The target is an HTH merR-type domain-containing protein from Chloroflexota.

Target sequence: MSTDNQFHDEPCFVISVAARIVGVHAQTLRHYERVGLIWPSRTGGRQRLYSMADIDRLRRLKALTEDMGLNLAGAEVALKLINRIEELEGEVNQLVETVKVLQRQELTPGPEQRQGQGTASSFQRL

Starting minibinder: SLIEEIREMFKDMIENLKSIDNPEDLKEDIKNNEVHFKMIEEIFKEEGQLDEYIKALKEDPELKKLYKEYKKLMAKLEKKLKKLEAQ

Predicted complex (target, then binder):
């Protein structure tokens, strides 16, 4: 079922290629790994391989440190907050779509019957 | 420089090829390295530096040696795979 997605999700790169894609020196990536900001994939042996998801996280780290001037601890906190903001934005978008569906249902009301024909009909002979 | 970056990429790829040691994963490891090699070319193509990349591979003495070593290692691994599949 997900075999085609795994082919796209598994291009992995050696550290110097990943560094080129991100635009940093390879030693910067080694430092990020040492401080626990990234966890590149490894199947055993000594070579560290970086996925596209790792590269995307590295691009964000670069922007936070170089463009915004955060130190690495601040960049890690900012990454967690950015990820949380994206999750919340996704939830808001889903809720907005739900409200739009409900609003369409109110503008085009379905068939609704009077409740007075219910099982308590013996009262209304007034 | 660009040439030094390309040299480091090939050195890292060669180190990765030398680390391949599990016969059960050999076929996938070879495929991953072929895809990885092609991705390097695509990176420089997207950056408008493909001609500079190709020129470096043809003219830089160290890159010529690294490229030859890469091809030798890939051929060795492919022969090993064929022996394993023939069993």
């Amino acid at each position: 079922m997900s075999t085609d997605n795994q082919f796209h999700d598994e291009p992995c790169f050696v550290i110097s290629v990943a560094a080129r894609i991100v635009g940093v020196h390879a030693q910067t990536l080694r430092h990020y790994e040492r401080v626990g900001l990234i966890w590149p994939s490894r199947t055993g042996g000594r070579q560290r391989l970086y996925s596209m998801a790792d590269i995307d996280r590295l691009r964000r780290l670069k922007a936070l440190t170089e463009d915004m001037g955060l130190n690495l601890a601040g960049a890690e906190v900012a990454l967690k907050l950015i990820n949380r903001i994206e999750e919340l934005e996704g939830e808001v978008n889903q809720l907005v779509e739900t409200v739009k569906v409900l609003q369409r249902q109110e503008l085009t009301p379905g068939p609704e019957q009077r409740q007075g024909q219910g099982t308590a009909s013996s009262f209304q002979r007034l | 420089s660009l040439i030094e970056e390309i040299r480091e990429m090939f050195k890292d790829m060669i180190e990765n090829l030398k680390s391949i040691d599990n016969p059960e994963d050999l076929k996938e490891d070879i495929k991953n390295n072929e895809v990885h090699f092609k991705m390097i070319e695509e990176i420089f193509k997207e950056e408008g530096q493909l001609d500079e990349y190709i020129k470096a591979l043809k003219e830089d003495p160290e890159l010529k040696k690294l490229y030859k070593e890469y091809k030798k290692l890939m051929a060795k691994l492919e022969k090993k795979l064929k022996k394993l599949e023939a069993q």

All structures and binding outcomes here are computed predictions, not measurements.

## Variant 1

Binder Leu2 grazes target Arg20, Met9 lies against target Ser16, Val17 and Arg20, and Ile40 meets target Val17. Is predicted binding worse or better with L2F, M9Y and I40L?

Result: Far worse, with no reliable placement on the target. Tyrosine may be too bulky for methionine's site, though no change is isolated. The starting design remains the incumbent, the best so far.

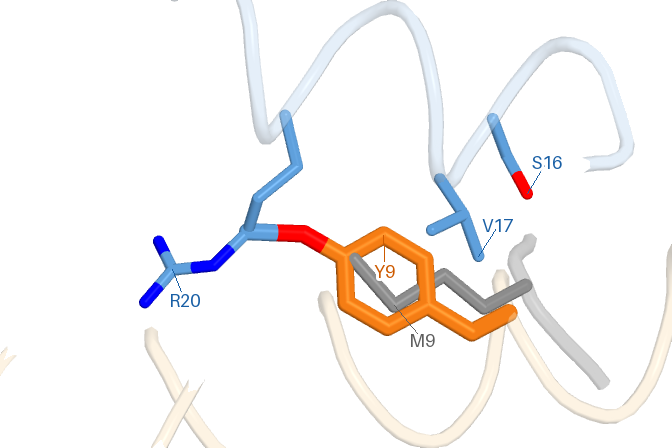
M9Y beside target Ser16, Val17 and Arg20, with the old side chain gray, the new one orange and target residues blue. In every panel, a dashed line is a polar contact in that particular model; the text goes by what most predictions agree on, which may be fewer bonds.

## Variant 2

Binder Ser19 brushes target Gln47, and Phe44 rests on target Arg20. True or false: S19T with F44L alters predicted binding very little.

Result: False; it deteriorates sharply, leaving the binding mode uncertain. Losing an aromatic face against arginine may contribute, as may threonine's branching within a helix.

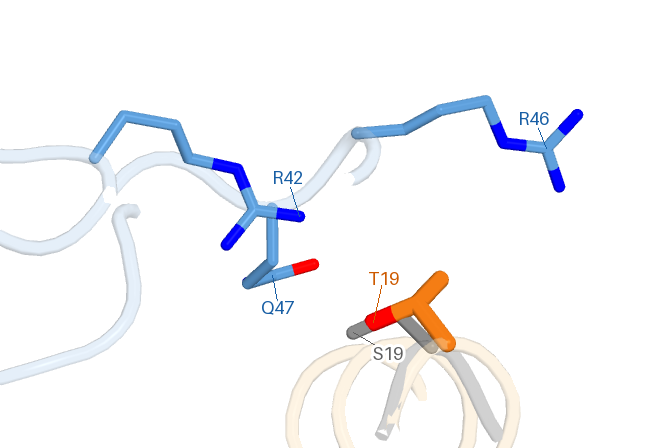
S19T, overlaid on the incumbent's pose, near target Arg42, Arg46 and Gln47.

## Variant 3

Binder Glu5 forms a salt bridge with target Arg20, Ile40 touches target Val17, and Glu24 has no stable partner. Does the E5D, E24K, I40A variant retain, exceed or fall short of the incumbent's predicted binding?

Result: It roughly retains it, and is not adopted. Asp5 preserves the bridge, Lys24 reaches target Met1, and Ala40 loses contact. Fresh packing by binder Met39 and Ile43 may compensate.

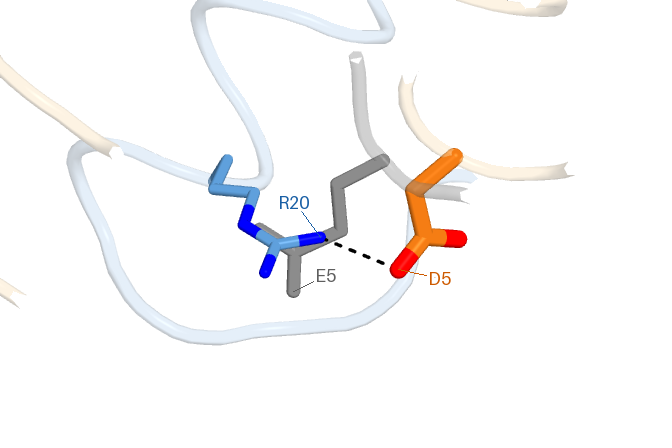
E5D beside target Arg20.

## Variant 4

Binder Met9 covers target Ser16, Val17 and Arg20; Asn16 skims target Val14, Gln47 and Leu49; Glu47 pairs with target Arg20. Is the M9Q, N16S, E47P variant at least as good as the incumbent?

Result: No, predicted binding falls far short, and no dependable complex emerges. Glutamine adds polarity at a packing site, while proline removes a salt bridge and may disrupt the second helix.

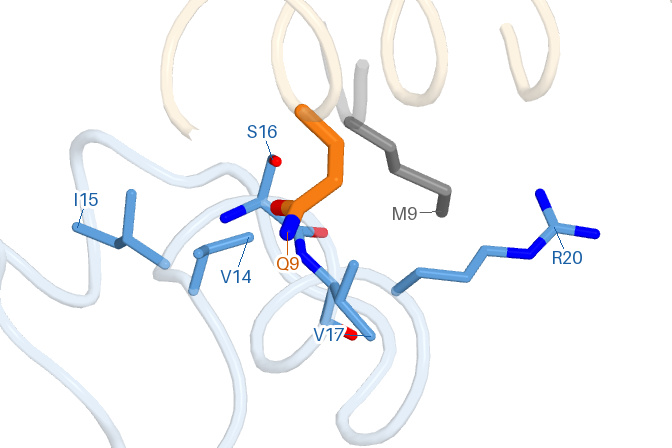
M9Q, overlaid on the incumbent's pose, near target Ser16, Val17 and Arg20.

## Variant 5

Binder Glu5 pairs with target Arg20, Asp12 hydrogen-bonds to target Ser16, and Met39 leans on target Phe13. Is modelled binding worse or better with E5V, D12S and M39D?

Result: Much worse, and the binder's position is unclear. Plausibly, polar anchors are lost while a charge lands against a hydrophobic ring.

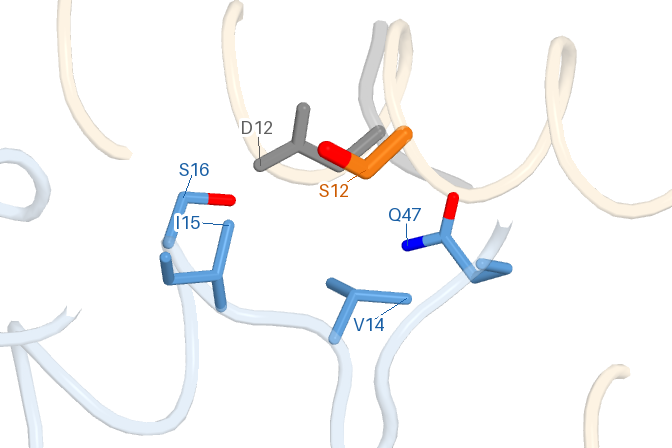
D12S, overlaid on the incumbent's pose, near target Val14, Ser16 and Gln47.

## Variant 6

Binder Glu28 makes no lasting contact, while Ile43 sits against target Ile21. True or false: E28R with I43L hardly alters predicted binding.

Result: False; it improves, and this becomes the incumbent. Arg28 reaches target Glu10, and Leu43 spans target Arg20 and Ile21. Complementary charge and broader packing could each help.

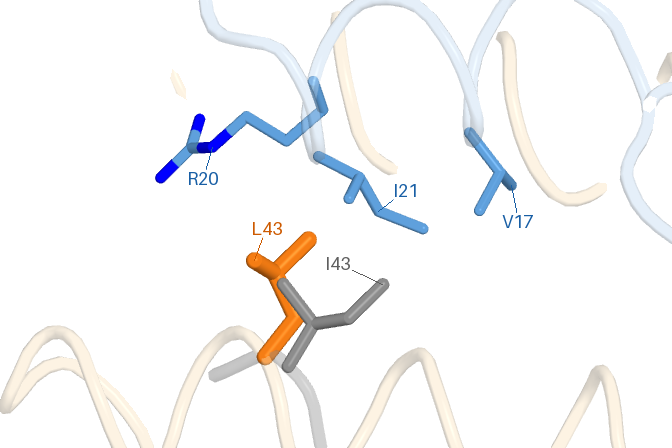
I43L beside target Val17, Arg20 and Ile21.

## Variant 7

Binder Met9 still covers target Ser16, Val17 and Arg20, and Asn32 hydrogen-bonds to target Glu10. Does M9Q with N32V retain, exceed or fall short of the incumbent's computed binding?

Result: It falls far short, without a credible bound arrangement. Glutamine at binder position 9 is again suspect, but valine also cannot supply asparagine's side-chain hydrogen bond.

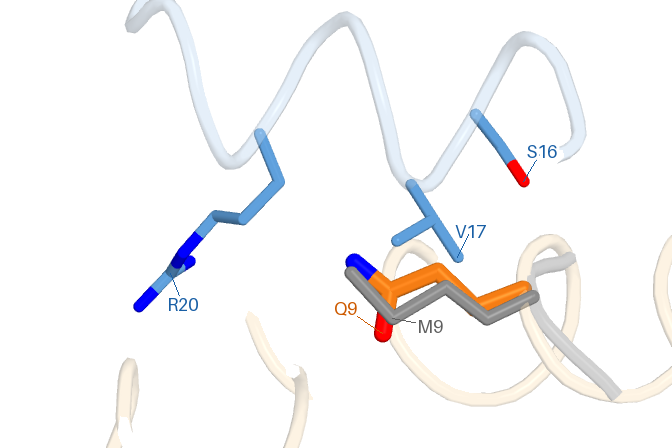
M9Q beside target Ser16, Val17 and Arg20.

## Variant 8

Binder Glu5 and Met9 both engage target Arg20, with the methionine also on target Ser16 and Val17. If the incumbent sets the bar, does E5N with M9E clear it?

Result: No, expected binding is far poorer and the placement unreliable. Burying glutamate's charge against target Val17 is probably costly, even with an arginine nearby.

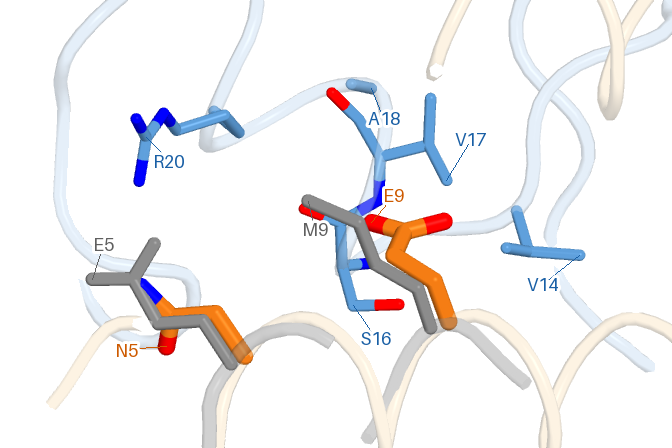
M9E and E5N, overlaid on the incumbent's pose, near target Ser16, Val17 and Arg20.

## Variant 9

Binder Asp12 bonds to target Ser16 and Gln47; His36 lies along target Cys12, Phe13, Val14 and Val17; Ile40 also meets that last valine. Is predicted binding worse or better with D12G, H36R and I40F?

Result: Far worse, with no settled binding mode. Glycine removes a hydrogen-bonding side chain, and the larger residues may crowd the interface.

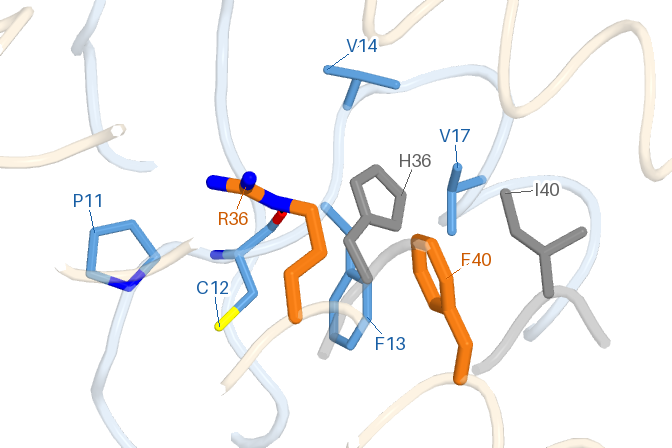
H36R and I40F beside target Cys12, Phe13, Val14 and Val17.

## Variant 10

Binder Glu5 bridges to target Arg20, and Ser19 sits against target Gly45. True or false: E5P with S19Y leaves modelled binding much the same.

Result: False; it drops steeply, and the new contacts cannot be trusted. Proline may distort the first helix, or tyrosine may overfill serine's space.

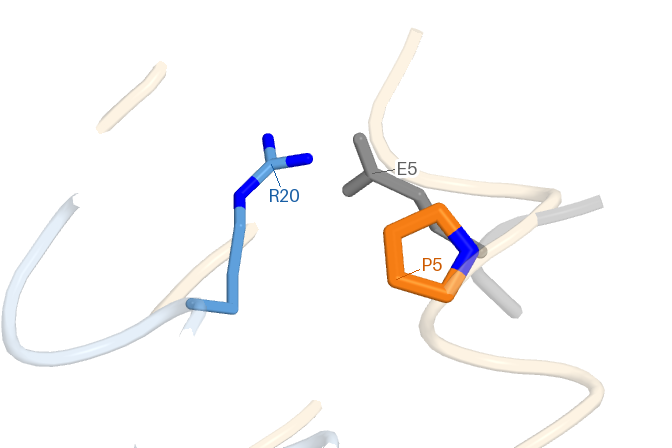
E5P, overlaid on the incumbent's pose, near target Arg20.

## Variant 11

Binder Asn16 shares a backbone hydrogen bond with target Gln47, and Gln49 bonds to target Arg20. Does N16F with Q49H retain, exceed or fall short of the incumbent's predicted binding?

Result: It about retains it, so the incumbent stays. Phe16 settles against target Leu49, while His49 only grazes the arginine. Added hydrophobic contact may offset the lost hydrogen bonds.

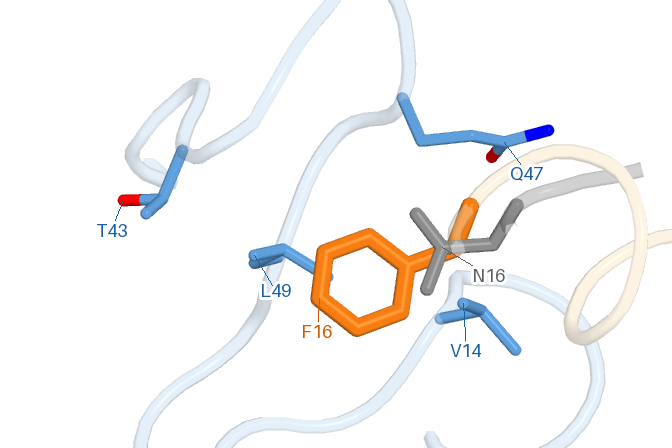
N16F beside target Val14, Thr43, Gln47 and Leu49.

## Variant 12

Binder Asp12 bonds to target Ser16 and Gln47, Ser19 meets target Gly45, and Phe44 rests on target Arg20. Does the D12W, S19N, F44E variant at least match the incumbent?

Result: No, computed binding is far weaker, with no convincing complex. Tryptophan probably fits poorly in aspartate's small polar site, though the other changes may contribute.

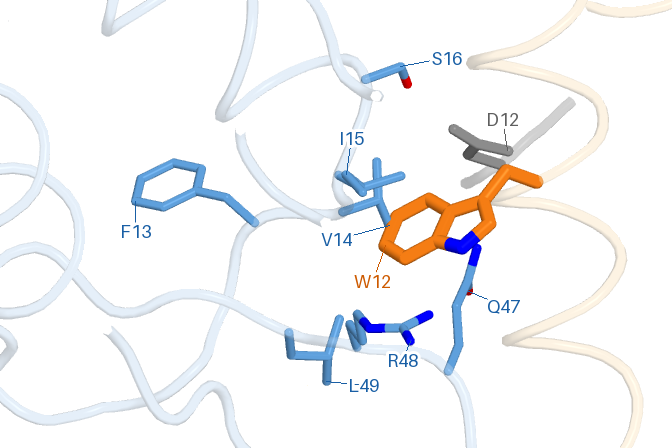
D12W, overlaid on the incumbent's pose, near target Val14, Ser16 and Gln47.

## Variant 13

Binder Glu8 touches target Ser16, Leu43 spans target Arg20 and Ile21, and Phe44 meets the same arginine. Is predicted binding worse or better with E8A, L43V and F44L?

Result: Neither; it is about unchanged, and the incumbent stays. Each smaller residue gives up packing, perhaps balanced by gains such as a salt bridge from binder Lys31 to target Glu10. Phe44 is evidently replaceable in this setting.

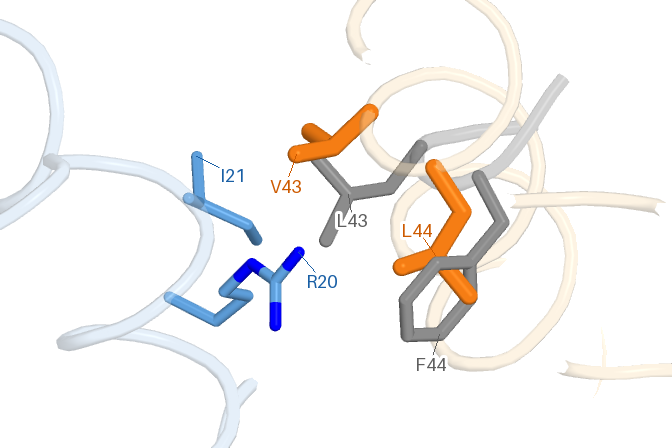
L43V and F44L beside target Arg20 and Ile21.

## Variant 14

Binder Glu5 pairs with target Arg20, Asn16 bonds with target Gln47, and His36 bonds to the backbone of target Cys12. True or false: E5S, N16A and H36N together barely shift predicted binding.

Result: False; it improves, and all are carried forward. Ser5 hydrogen-bonds to the arginine, Ala16 makes only glancing contact, and Asn36 bonds to the backbone of target Cys12 and Val14. Its compact amide may suit this loop, though its effect is not isolated.

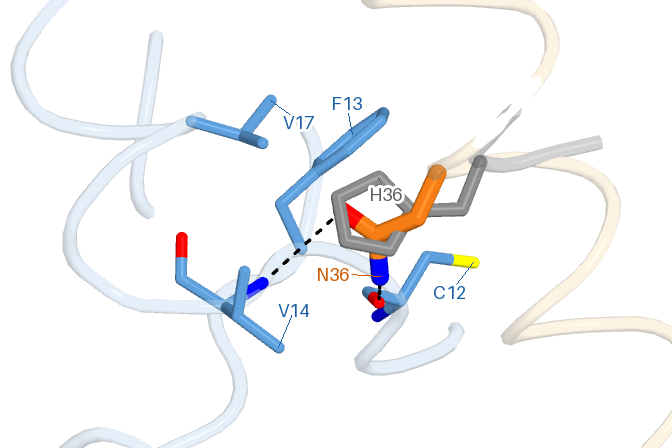
H36N beside target Cys12, Phe13, Val14 and Val17.

## Variant 15

Binder Glu8 touches target Ser16, Met9 covers target Ser16, Val17 and Arg20, and Val35 meets target Phe13. Does the E8Q, M9W, V35W variant retain, exceed or fall short of the incumbent's expected binding?

Result: It falls far short and cannot be placed reliably. Either tryptophan could force the surfaces apart.

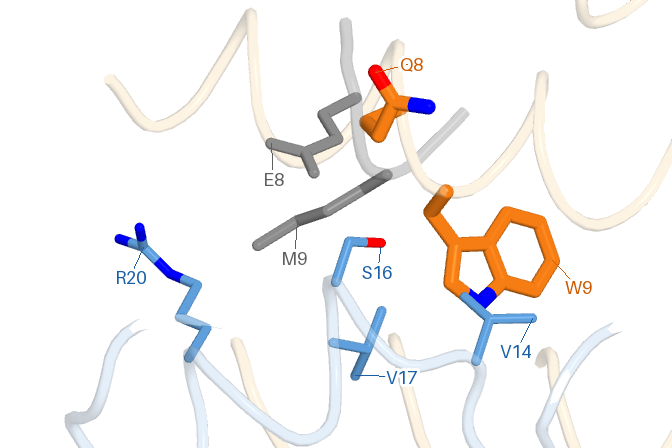
M9W and E8Q beside target Val14, Ser16, Val17 and Arg20.

## Variant 16

Binder Glu15 lies against target Gln47, and Asn36 bonds to the backbone of target Cys12 and Val14. Does E15A with N36L meet the incumbent's standard?

Result: No, predicted binding is worse. Ala15 keeps its contact and Leu36 still packs against the loop, but the hydrogen bonds vanish, along with some neighbouring packing. This suggests that binder position 36 benefits from polarity.

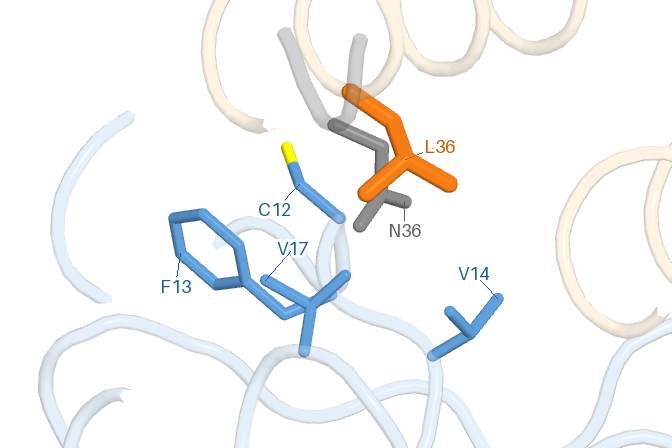
N36L beside target Cys12, Phe13, Val14 and Val17.

## Variant 17

Binder Ala16 skims target Val14, Thr43 and Gln47, while binder Lys31 and Glu42 lack stable partners. Is modelled binding worse or better with A16F, K31R and E42K?

Result: Better, making this the incumbent. Phe16 covers target Val14 and Leu49, Arg31 brushes target Phe7 and Glu10, and Lys42 remains unengaged. Binder Ser19 gains a hydrogen bond to target Thr43. Filling the hydrophobic patch is a plausible but unproven cause.

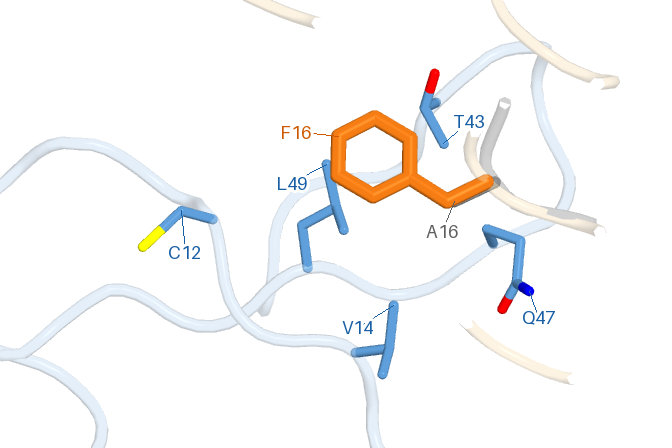
A16F beside target Val14, Thr43, Gln47 and Leu49.

## Variant 18

Binder Asp12 bonds to target Ser16 and Gln47, Arg31 brushes target Phe7 and Glu10, and Leu43 spans target Arg20 and Ile21. True or false: D12N, R31A and L43I have little effect on predicted binding.

Result: False; it deteriorates greatly. Asn12 keeps the serine bonds and Ile43 keeps its packing, but binder positions 12 and 15 lose target Gln47, and Ala31 disengages. These modest losses do not fully explain the drop; aspartate's charge may matter.

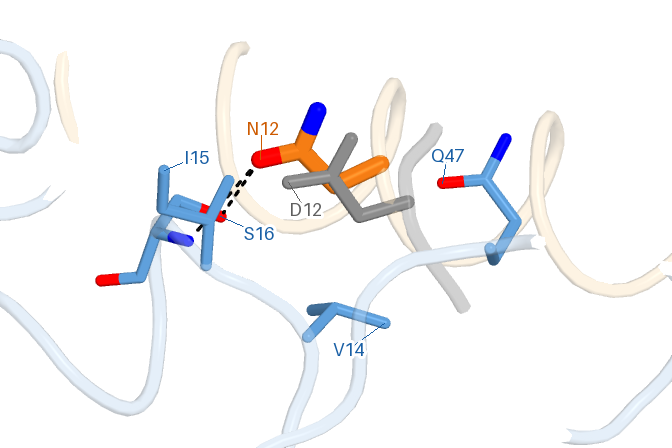
D12N beside target Val14, Ile15, Ser16 and Gln47.

## What does this target want from a binder?

Variant 17 is the best overall, with far better predicted binding than the start. It carries E5S, N16F, E28R, K31R, H36N, E42K and I43L.

Final sequence: SLIESIREMFKDMIEFLKSIDNPEDLKRDIRNNEVNFKMIEKLFKEEGQLDEYIKALKEDPELKKLYKEYKKLMAKLEKKLKKLEAQ

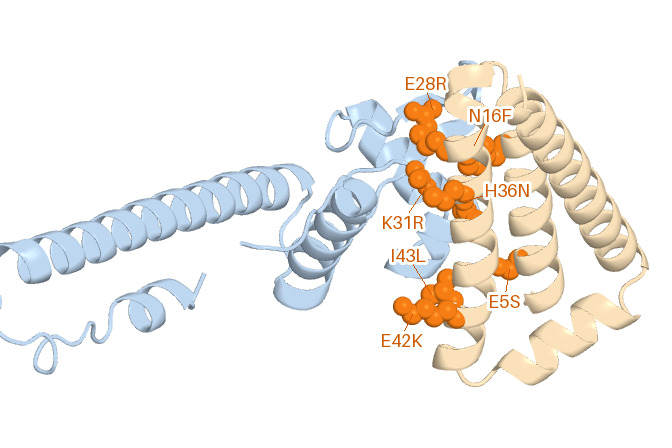
The final complex, with the target pale blue, the binder pale orange and side chains that differ from the start as orange spheres.

On the binder's first helix, the predictions favor flexible, nonpolar Met9 against target Ser16, Val17 and Arg20, and short, acidic Asp12 bonded to target Ser16. Every variant replacing either fares far worse, though always alongside other changes. Hydrophobic Phe16 appears to suit target Val14 and Leu49.

On the second helix, they favor a small amide, Asn36, on the backbone of target Cys12 and Val14, with positive Arg28 and polar Asn32 facing target Glu10. The binder's nonpolar Val35, Met39, Ile40 and Leu43 cover target Phe13, Val17 and Ile21, while its Phe44, Glu47 and Gln49 surround target Arg20. Smaller residues can be tolerated at binder positions 40, 43 and 44.

The predictions argue against polar or aromatic replacements for binder Met9, losing the carboxylate at position 12, a purely hydrophobic residue at 36, and prolines within the contacting helices.